The target is a DUF222 domain-containing protein from Cellulomonas.

Target sequence: MTQPDAGRIDLALVRTYLNDHITGASAVAARVLRMSRNPDAGQDAADLERLAAELREERRVHEATARDLGFRLSRWKHLGAALAERVARLKPNGRAAGRSPMTLVLELEVLRSGLEGKRLGWTTLREHAAALDLDAERLDALVARSREQAELVETLHARHRAQAFDAPAAHEGCAAVDRG

Starting minibinder sequence: LKAKAKRLVKEGVKIAKRIVREEAAEASRLGLADDIVENLWYVVARDADGKILERSKPLKLVAPAKTIVKIIKAVRAYGKKQGGVSLDLELED

Modelled complex:
């Protein structure tokens, strides 16, 4: 019971896991910041800005954890930014200047999935906190925060989903919402 | 600076090997079998900018993960106590 847990950890896998989550956290934070700048966010822009700041703080926790375990961080911040820009270009109608209400709704769905991955990432680290000498109370708090963030995103999705298929009135009358 | 980094790396290697032996002896005395994770490591001294001043030969540390974490902390603490450079046990890329 007590012996097998400690002896089965491959620290190279832990390094890979942390690196993947740092990359994902960068992409999610960048996405949320772009979402806060979408005019369709309206009064929800402030909540999205706050969420982006929380996610940046949590990325620093991932980075500190990697450093505490003797892992060197590379230039992964560049990869996270590139990934974030690719994810932010999810426009179904193919028009770069066009925007539909469905864009924010789809982005909230992608964000929801990313927050679940983050929660499971913290949960995995929490399971190995004793073996890796990590702060269990902080990891519990991060798991709980991920649930709160997911609840916020669900609330925002509920507010915006009713307009998901509305024609884009703000840009022109010929927008191809039905392609989306 | 260079001579200090070389001395600290050498001492960091000694710390790592000592902890592996002590933990293995304790496990044997208690009748515990070590499930060994085998990775290559380096003891590395770096300046304040993160540039490598000195790097050990590869260390094949055969030990449980918790023992490796103990070594990481001990090597870092030793370097911090000596000052002027950082000293770390780093996993091979």
């Amino acid at each position: 019971m007590t012996q097998p847990d400690a002896g089965r950890i491959d620290l190279a896998l832990v390094r890979t896991y942390l690196n993947d989550h740092i990359t994902g956290a960068s992409a999610v934070a960048a996405r949320v910041l772009r979402m806060s700048r979408n005019p369709d966010a309206g009064q929800d822009a402030a909540d999205l800005e706050r969420l982006a700041a929380e996610l940046r703080e949590e990325r620093r926790v991932h980075e500190a954890t990697a450093r505490d375990l003797g892992f060197r961080l590379s230039r992964w911040k560049h990869l996270g930014a590139a990934l974030a820009e690719r994810v932010a270009r999810l426009k179904p109608n193919g028009r770069a200047a066009g925007r539909s209400p469905m864009t924010l709704v789809l982005e909230l769905e992608v964000l929801r999935s990313g927050l679940e991955g983050k929660r499971l990432g913290w949960t995995t680290l929490r399971e190995h906190a004793a073996a890796l000498d990590l702060d269990a109370e902080r990891l519990d708090a991060l798991v709980a925060r991920s649930r709160e963030q997911a609840e916020l995103v669900e609330t925002l999705h509920a507010r915006h989903r009713a307009q998901a298929f509305d024609a884009p009135a703000a840009h022109e009358g010929c927008a191809a919402v039905d392609r989306g | 600076l260079k001579a200090k980094a070389k001395r600290l790396v050498k001492e960091g290697v000694k710390i790592a090997k000592r902890i592996v032996r002590e933990e293995a002896a304790e496990a044997s005395r208690l009748g515990l079998a070590d499930d060994i994770v085998e990775n290559l490591w380096y003891v590395v001294a770096r300046d304040a900018d993160g540039k490598i001043l000195e790097r050990s030969k590869p260390l094949k540390l055969v030990a449980p993960a918790k023992t490796i974490v103990k070594i990481i902390k001990a090597v870092r603490a030793y370097g911090k106590k000596q000052g002027g450079v950082s000293l770390d046990l780093e996993l091979e890329d």

All structures and binding effects described here are computational predictions, with no experimental measurement behind them.

## Variant 1: Glu90 to Ser

The starting design serves as the first reference. Its Glu90, on strand 4, lies against target Arg72 and is replaced by Ser. Judged against the reference, the substitution confers diminished predicted binding.

The variant cannot be placed on the target with confidence, so its contacts are unknown. A long, acidic side chain plausibly complements the arginine better than a short, neutral one.

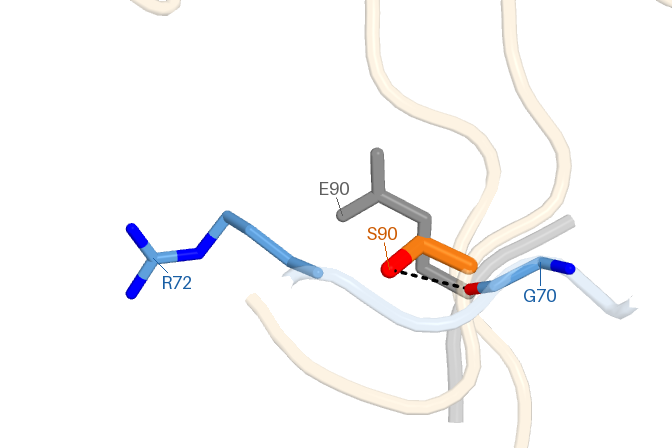
Glu90 to Ser, with the old side chain in gray, the new one in orange, and target Gly70 and Arg72 in blue. Only one of the repeated predictions is pictured each time, with dashes for its possible hydrogen bonds; the discussion ignores those that don't recur across predictions.

## Variant 2: Val69 to Trp

Val69, on binder helix 2, rests against target Leu132. When introduced into this binder, Val69 to Trp has essentially no effect on predicted binding.

The tryptophan reaches target Leu11, Leu69, Leu132 and Asp133, and forms a hydrogen bond to the Leu132 backbone. There appears to be room for a large ring, but broader contact need not mean better binding. Valine is retained.

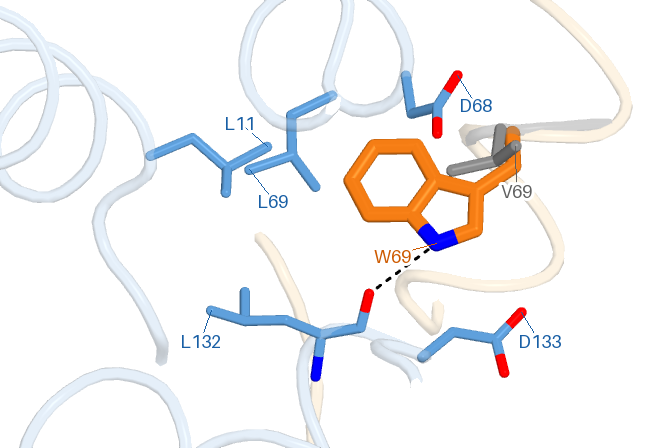
Val69 to Trp among target Leu11, Asp68, Leu69, Leu132 and Asp133, with the old binder superposed on the new pose.

## Variant 3: Ala65 to Lys

Ala65, also on helix 2, sets its methyl group against target Ile9. For this binder, Ala65 to Lys is predicted to hinder binding.

No reliable model of the complex emerges. A likely explanation is that a long, charged side chain fits poorly where alanine meets a hydrophobic surface at close range. The reference keeps Ala65.

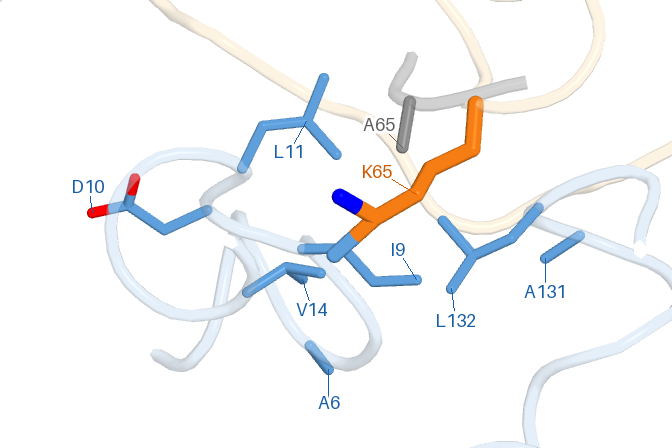
Ala65 to Lys with target Ala6, Ile9, Asp10, Leu11, Val14, Ala131 and Leu132.

## Variant 4: Leu89 to Gln

Leu89, on binder strand 4, only grazes target Gly70. Against the reference, the Leu89 to Gln variant ties on predicted affinity.

Glutamine makes the same marginal contact, which suggests that polarity here matters little to the interface. A main-chain hydrogen bond appears between binder Lys66 and target Ala131 without evident benefit, and the substitution is set aside.

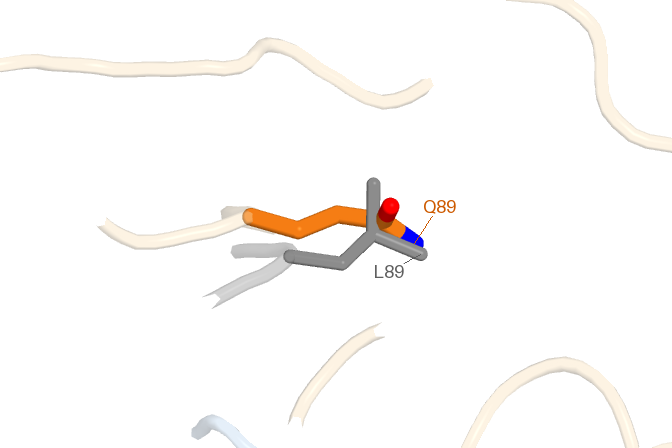
Leu89 to Gln, with no target residue near enough to be drawn.

## Variant 5: Gly31 to Ala

Gly31 lies in a binder loop and has no consistent contact with the target. The model suggests that Gly31 to Ala leaves affinity lower than before.

The binding pose is uncertain, and contacts do not explain the loss. Glycine can adopt backbone angles that are unfavorable for other residues, so alanine may distort the loop. Gly31 stays.

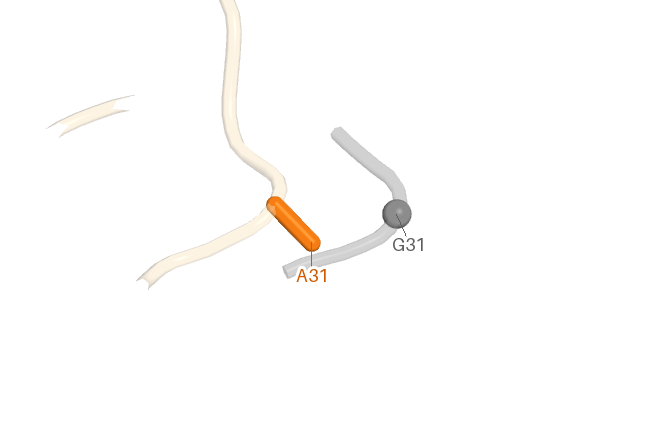
Gly31 to Ala, with no target residue within drawing range.

## Variant 6: Asp35 to Asn

Binder loop residue Asp35 lies against target Gly7. Changing it to Asn exchanges a carboxylate for an amide of similar size. Judged against the reference, this confers improved binding in the prediction.

Asn35 forms a main-chain hydrogen bond with target Gly7 and contacts Ile9 and Ala131. Elsewhere, binder Lys66 gains a main-chain bond with target Ala131, and binder Val69 meets target Asp133. The amide may let the loop settle more closely against the target. This variant becomes the reference.

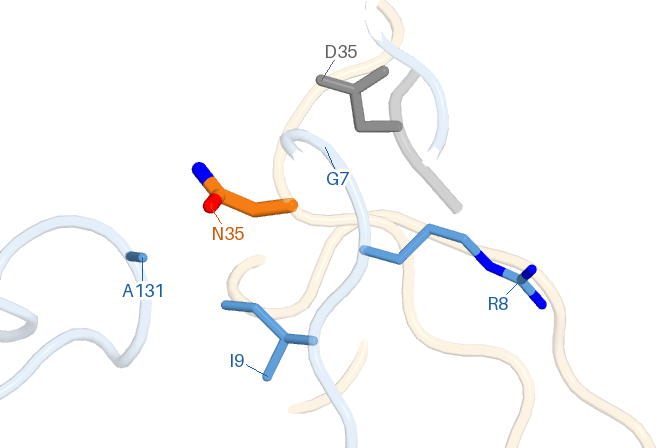
Asp35 to Asn beside target Gly7, Arg8, Ile9 and Ala131, with the old binder superposed on the new pose.

## Variant 7: Ala33 to Pro

Ala33, in the same binder loop, makes only glancing contact with target Gly7. When introduced into this binder, Ala33 to Pro impairs predicted binding.

Proline has no lasting contact of its own. Binder Ile36 loses its main-chain hydrogen bonds with target Gly7 and Ile9, and binder Asn35 parts from target Ala131. Proline restricts the backbone and probably shifts these neighbors out of position. The reference is unchanged.

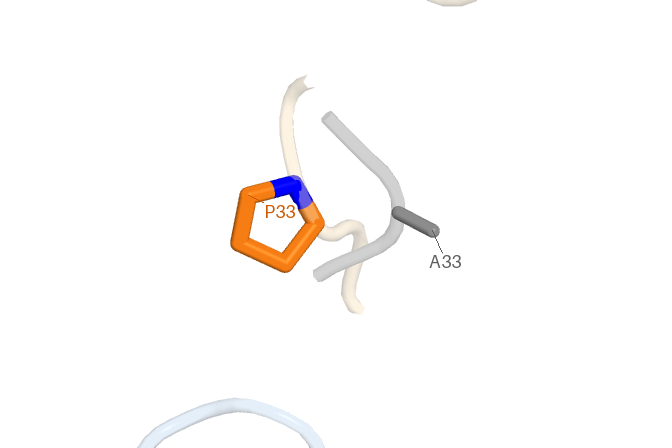
Ala33 to Pro, with no target residue close enough to appear.

## Variant 8: Leu91 to Trp

Leu91, on binder strand 4, sits among target Leu11, Ala12, Arg15 and Phe71. Against the reference, the Leu91 to Trp variant loses heavily on predicted affinity.

No dependable pose is obtained. Leucine appears to fill a largely hydrophobic recess too small for an indole ring. Unlike binder position 69, this site seems to limit the size of its occupant, and Leu91 is kept.

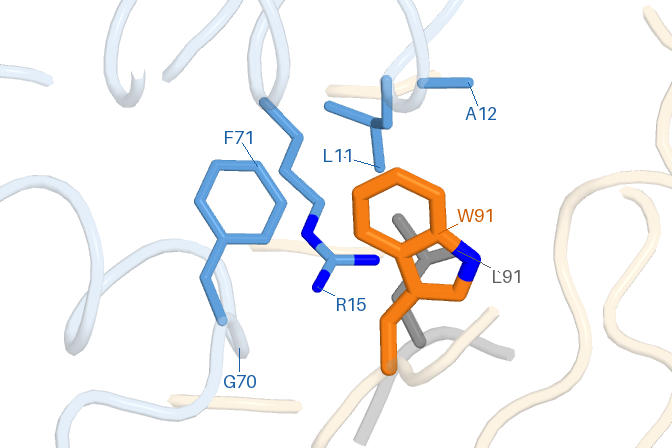
Leu91 to Trp with target Leu11, Ala12, Arg15, Gly70 and Phe71.

## Variant 9: Lys66 to Leu

Lys66, on helix 2, engages target Ala131 through a hydrogen bond between their backbones. For this binder, Lys66 to Leu is predicted to help binding.

Leucine lies against target Ala131 and Asp133. Although the acidic Asp133 might seem to call for lysine, the reference shows no salt bridge from Lys66, and a compact nonpolar side chain probably covers this surface better. Leu66 joins Asn35 in the new reference.

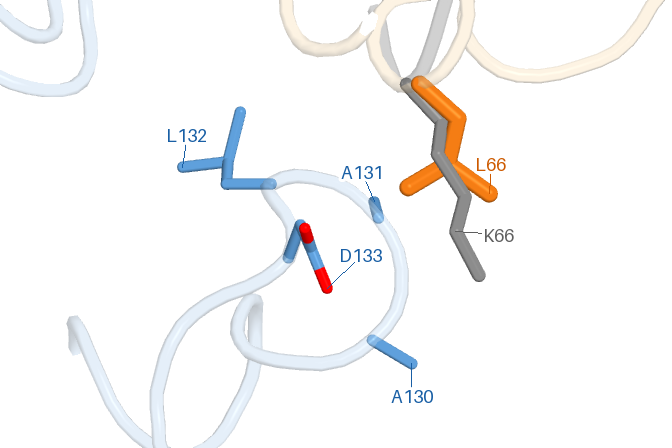
Lys66 to Leu beside target Ala130, Ala131, Leu132 and Asp133.

## Variant 10: Asn35 to Glu

Binder Asn35 bonds to the backbone of target Gly7 and contacts Ile9 and Ala131. The model suggests that Asn35 to Glu leaves affinity about where it was.

Glutamate merely brushes target Ala6, Gly7 and Arg8. Binder Ile36 loses its main-chain bonds to the target, and binder Val37 leaves target Leu11. In possible compensation, binder Ala65 gains contact with target Ile9 and Leu11, and binder Ile68 with Leu11. Since an acid is tolerated, charge removal alone is unlikely to explain the advantage of Asn over Asp. Asn35 remains.

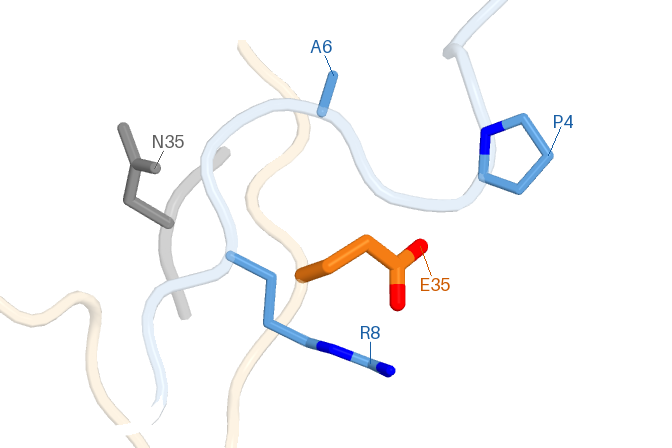
Asn35 to Glu near target Pro4, Ala6 and Arg8, with the old binder superposed on the new pose.

## Variant 11: Asp93 to Ala

In the reference, the binder's C-terminal Asp93 only skims target Arg15 and Arg72. Judged against that design, Asp93 to Ala confers no appreciable change in predicted binding.

Alanine keeps a faint contact with target Arg15. Chain ends are often mobile and exposed to water, which may explain why the acid contributes little despite its basic neighbors. The substitution is not carried forward.

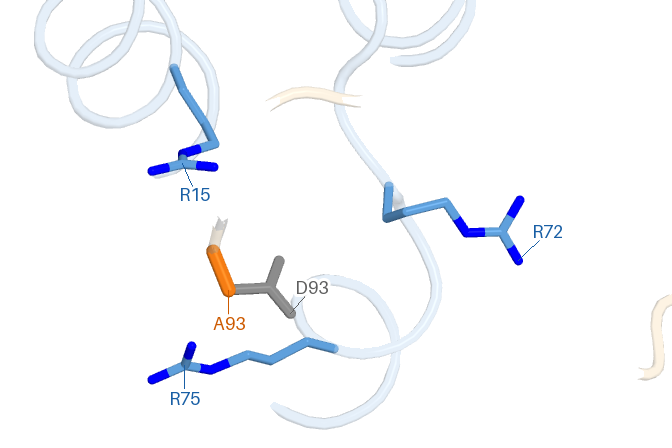
Asp93 to Ala with target Arg15, Arg72 and Arg75.

## Variant 12: Arg76 to Ala

Arg76, on binder helix 2, forms a salt bridge with target Asp68 and a hydrogen bond to the backbone of target Arg67. When introduced into this binder, Arg76 to Ala impairs computed binding.

Alanine makes no sustained contact. It lacks the reach, charge and hydrogen-bond donors of the arginine side chain, so the missing polar interactions are the likely cause. Arg76 is retained.

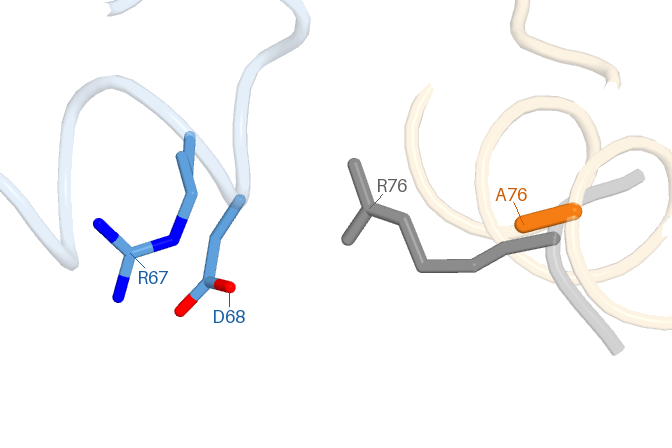
Arg76 to Ala opposite target Arg67 and Asp68.

## Variant 13: Asn39 to Arg

Asn39, on binder strand 1, forms hydrogen bonds to target Asp10 and the backbone of target Leu11. Against the reference, the Asn39 to Arg variant ties on modelled affinity.

Arginine makes a salt bridge with target Asp10 and contacts Ala12, while binder Val37 also meets Asp10. Binder Asn35 shifts its packing from target Ile9 to Gly7 and Arg8, and main-chain bonds to target Gly7 and Ile9 are lost. Gains and losses may cancel, and the reference keeps Asn39.

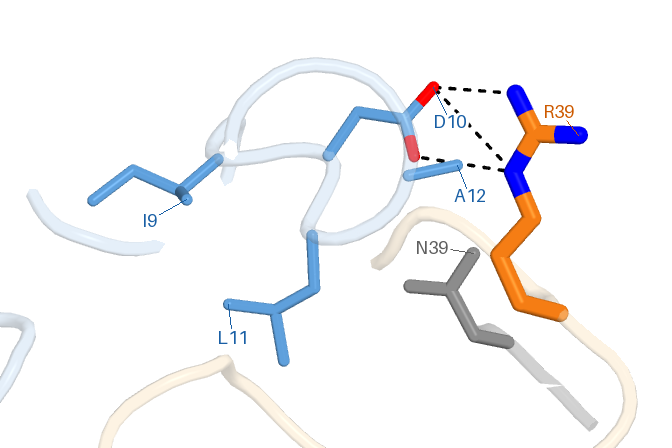
Asn39 to Arg beside target Ile9, Asp10, Leu11 and Ala12.

## Variant 14: Ile36 to Ser

Binder loop residue Ile36 makes main-chain hydrogen bonds with target Gly7 and Ile9. For this binder, Ile36 to Ser is predicted to help binding greatly.

Ser36 instead bonds through its backbone to target Arg8. Binder Asn35 now lies against target Gly7 and Arg8, giving up its bond to Gly7 and its contact with Ile9. Binder Val37 gains target Arg8 and loses Leu11.

A small polar residue may let the loop adopt a more favorable shape. However, Asn39 to Arg produces a partly similar rearrangement without benefit, so contacts do not fully explain the size of the gain. Ser36 is carried into the reference.

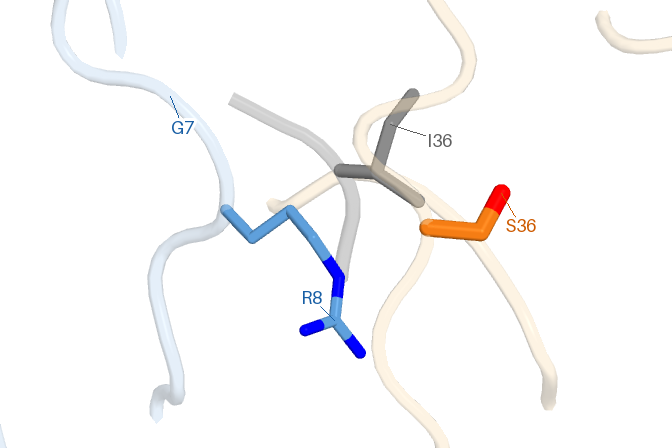
Ile36 to Ser with target Gly7 and Arg8.

## Variant 15: Ala33 to Pro alongside Ser36

In the reference containing Ser36, binder Ala33 has no persistent target contact. The model suggests that Ala33 to Pro here leaves affinity roughly where it was.

Proline likewise makes no regular contact. The hydrogen bonds it disrupts in variant 7 are already absent, which may be why it is now tolerated. The effect of a substitution can thus depend on its neighbors. Ala33 is kept.

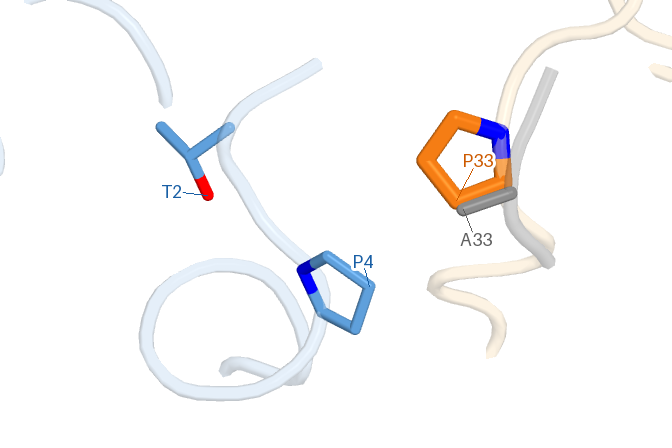
Ala33 to Pro with target Thr2 and Pro4.

## Variant 16: Val69 to Ile

Val69, on binder helix 2, now makes only light contact with target Leu69, Leu132 and Asp133. Judged against the reference, Val69 to Ile confers no clear change in predicted binding.

Isoleucine fits more closely against the same residues, but binder Leu66 loses a main-chain bond with target Ala131. As with tryptophan, extra bulk appears to bring no net advantage, and valine stays.

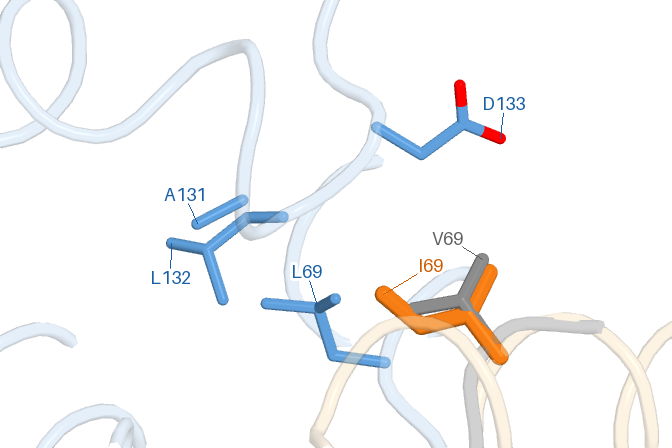
Val69 to Ile among target Leu69, Ala131, Leu132 and Asp133.

## What the target favors

The best design combines Asp35 to Asn, Lys66 to Leu and Ile36 to Ser. It is predicted to bind far better than the starting design, and its interface is modelled with confidence.

Final binder sequence: LKAKAKRLVKEGVKIAKRIVREEAAEASRLGLADNSVENLWYVVARDADGKILERSKPLKLVAPALTIVKIIKAVRAYGKKQGGVSLDLELED

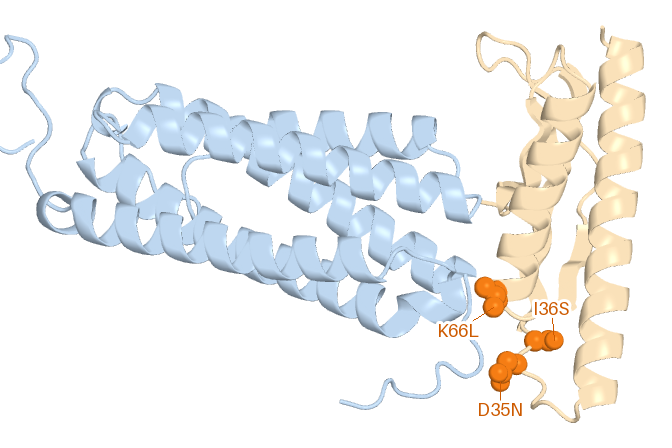
The whole final complex, with the target in pale blue, the binder in pale orange, and side chains that differ from the start as orange spheres.

The predictions favor a binder loop and strand that follow the target from Gly7 to Asp10. In the binder, Asn is preferred to Asp at position 35, although Glu is tolerated, and the small, polar Ser is much preferred to Ile at 36. Binder Val37 lies along this segment, and Asn39 provides a polar partner for target Asp10, as Arg also can.

The target's hydrophobic Ile9, Leu11 and Leu69 are covered by binder Trp41, Ala65, Ile68 and Ile72. Of these only Ala65 is varied, and it is preferred to Lys. The models also favor leucine at binder position 66, against target Ala131 and Asp133, and at 91, against target Ala12, Arg15 and Phe71. Among charged residues, they favor keeping binder Arg76 near target Arg67 and Asp68, and binder Glu90 beside target Arg72. The salt bridge from binder Lys73 to target Asp133 is untested.

In the binder, the predictions argue most strongly against a bulky ring at position 91. They also disfavor Lys at 65, shortening Arg76 or Glu90, and Ala in place of Gly31, while Pro at 33 is tolerated with Ser36 but not with Ile36. Little is expected from enlarging Val69 or from the substitutions tried at 89 and 93.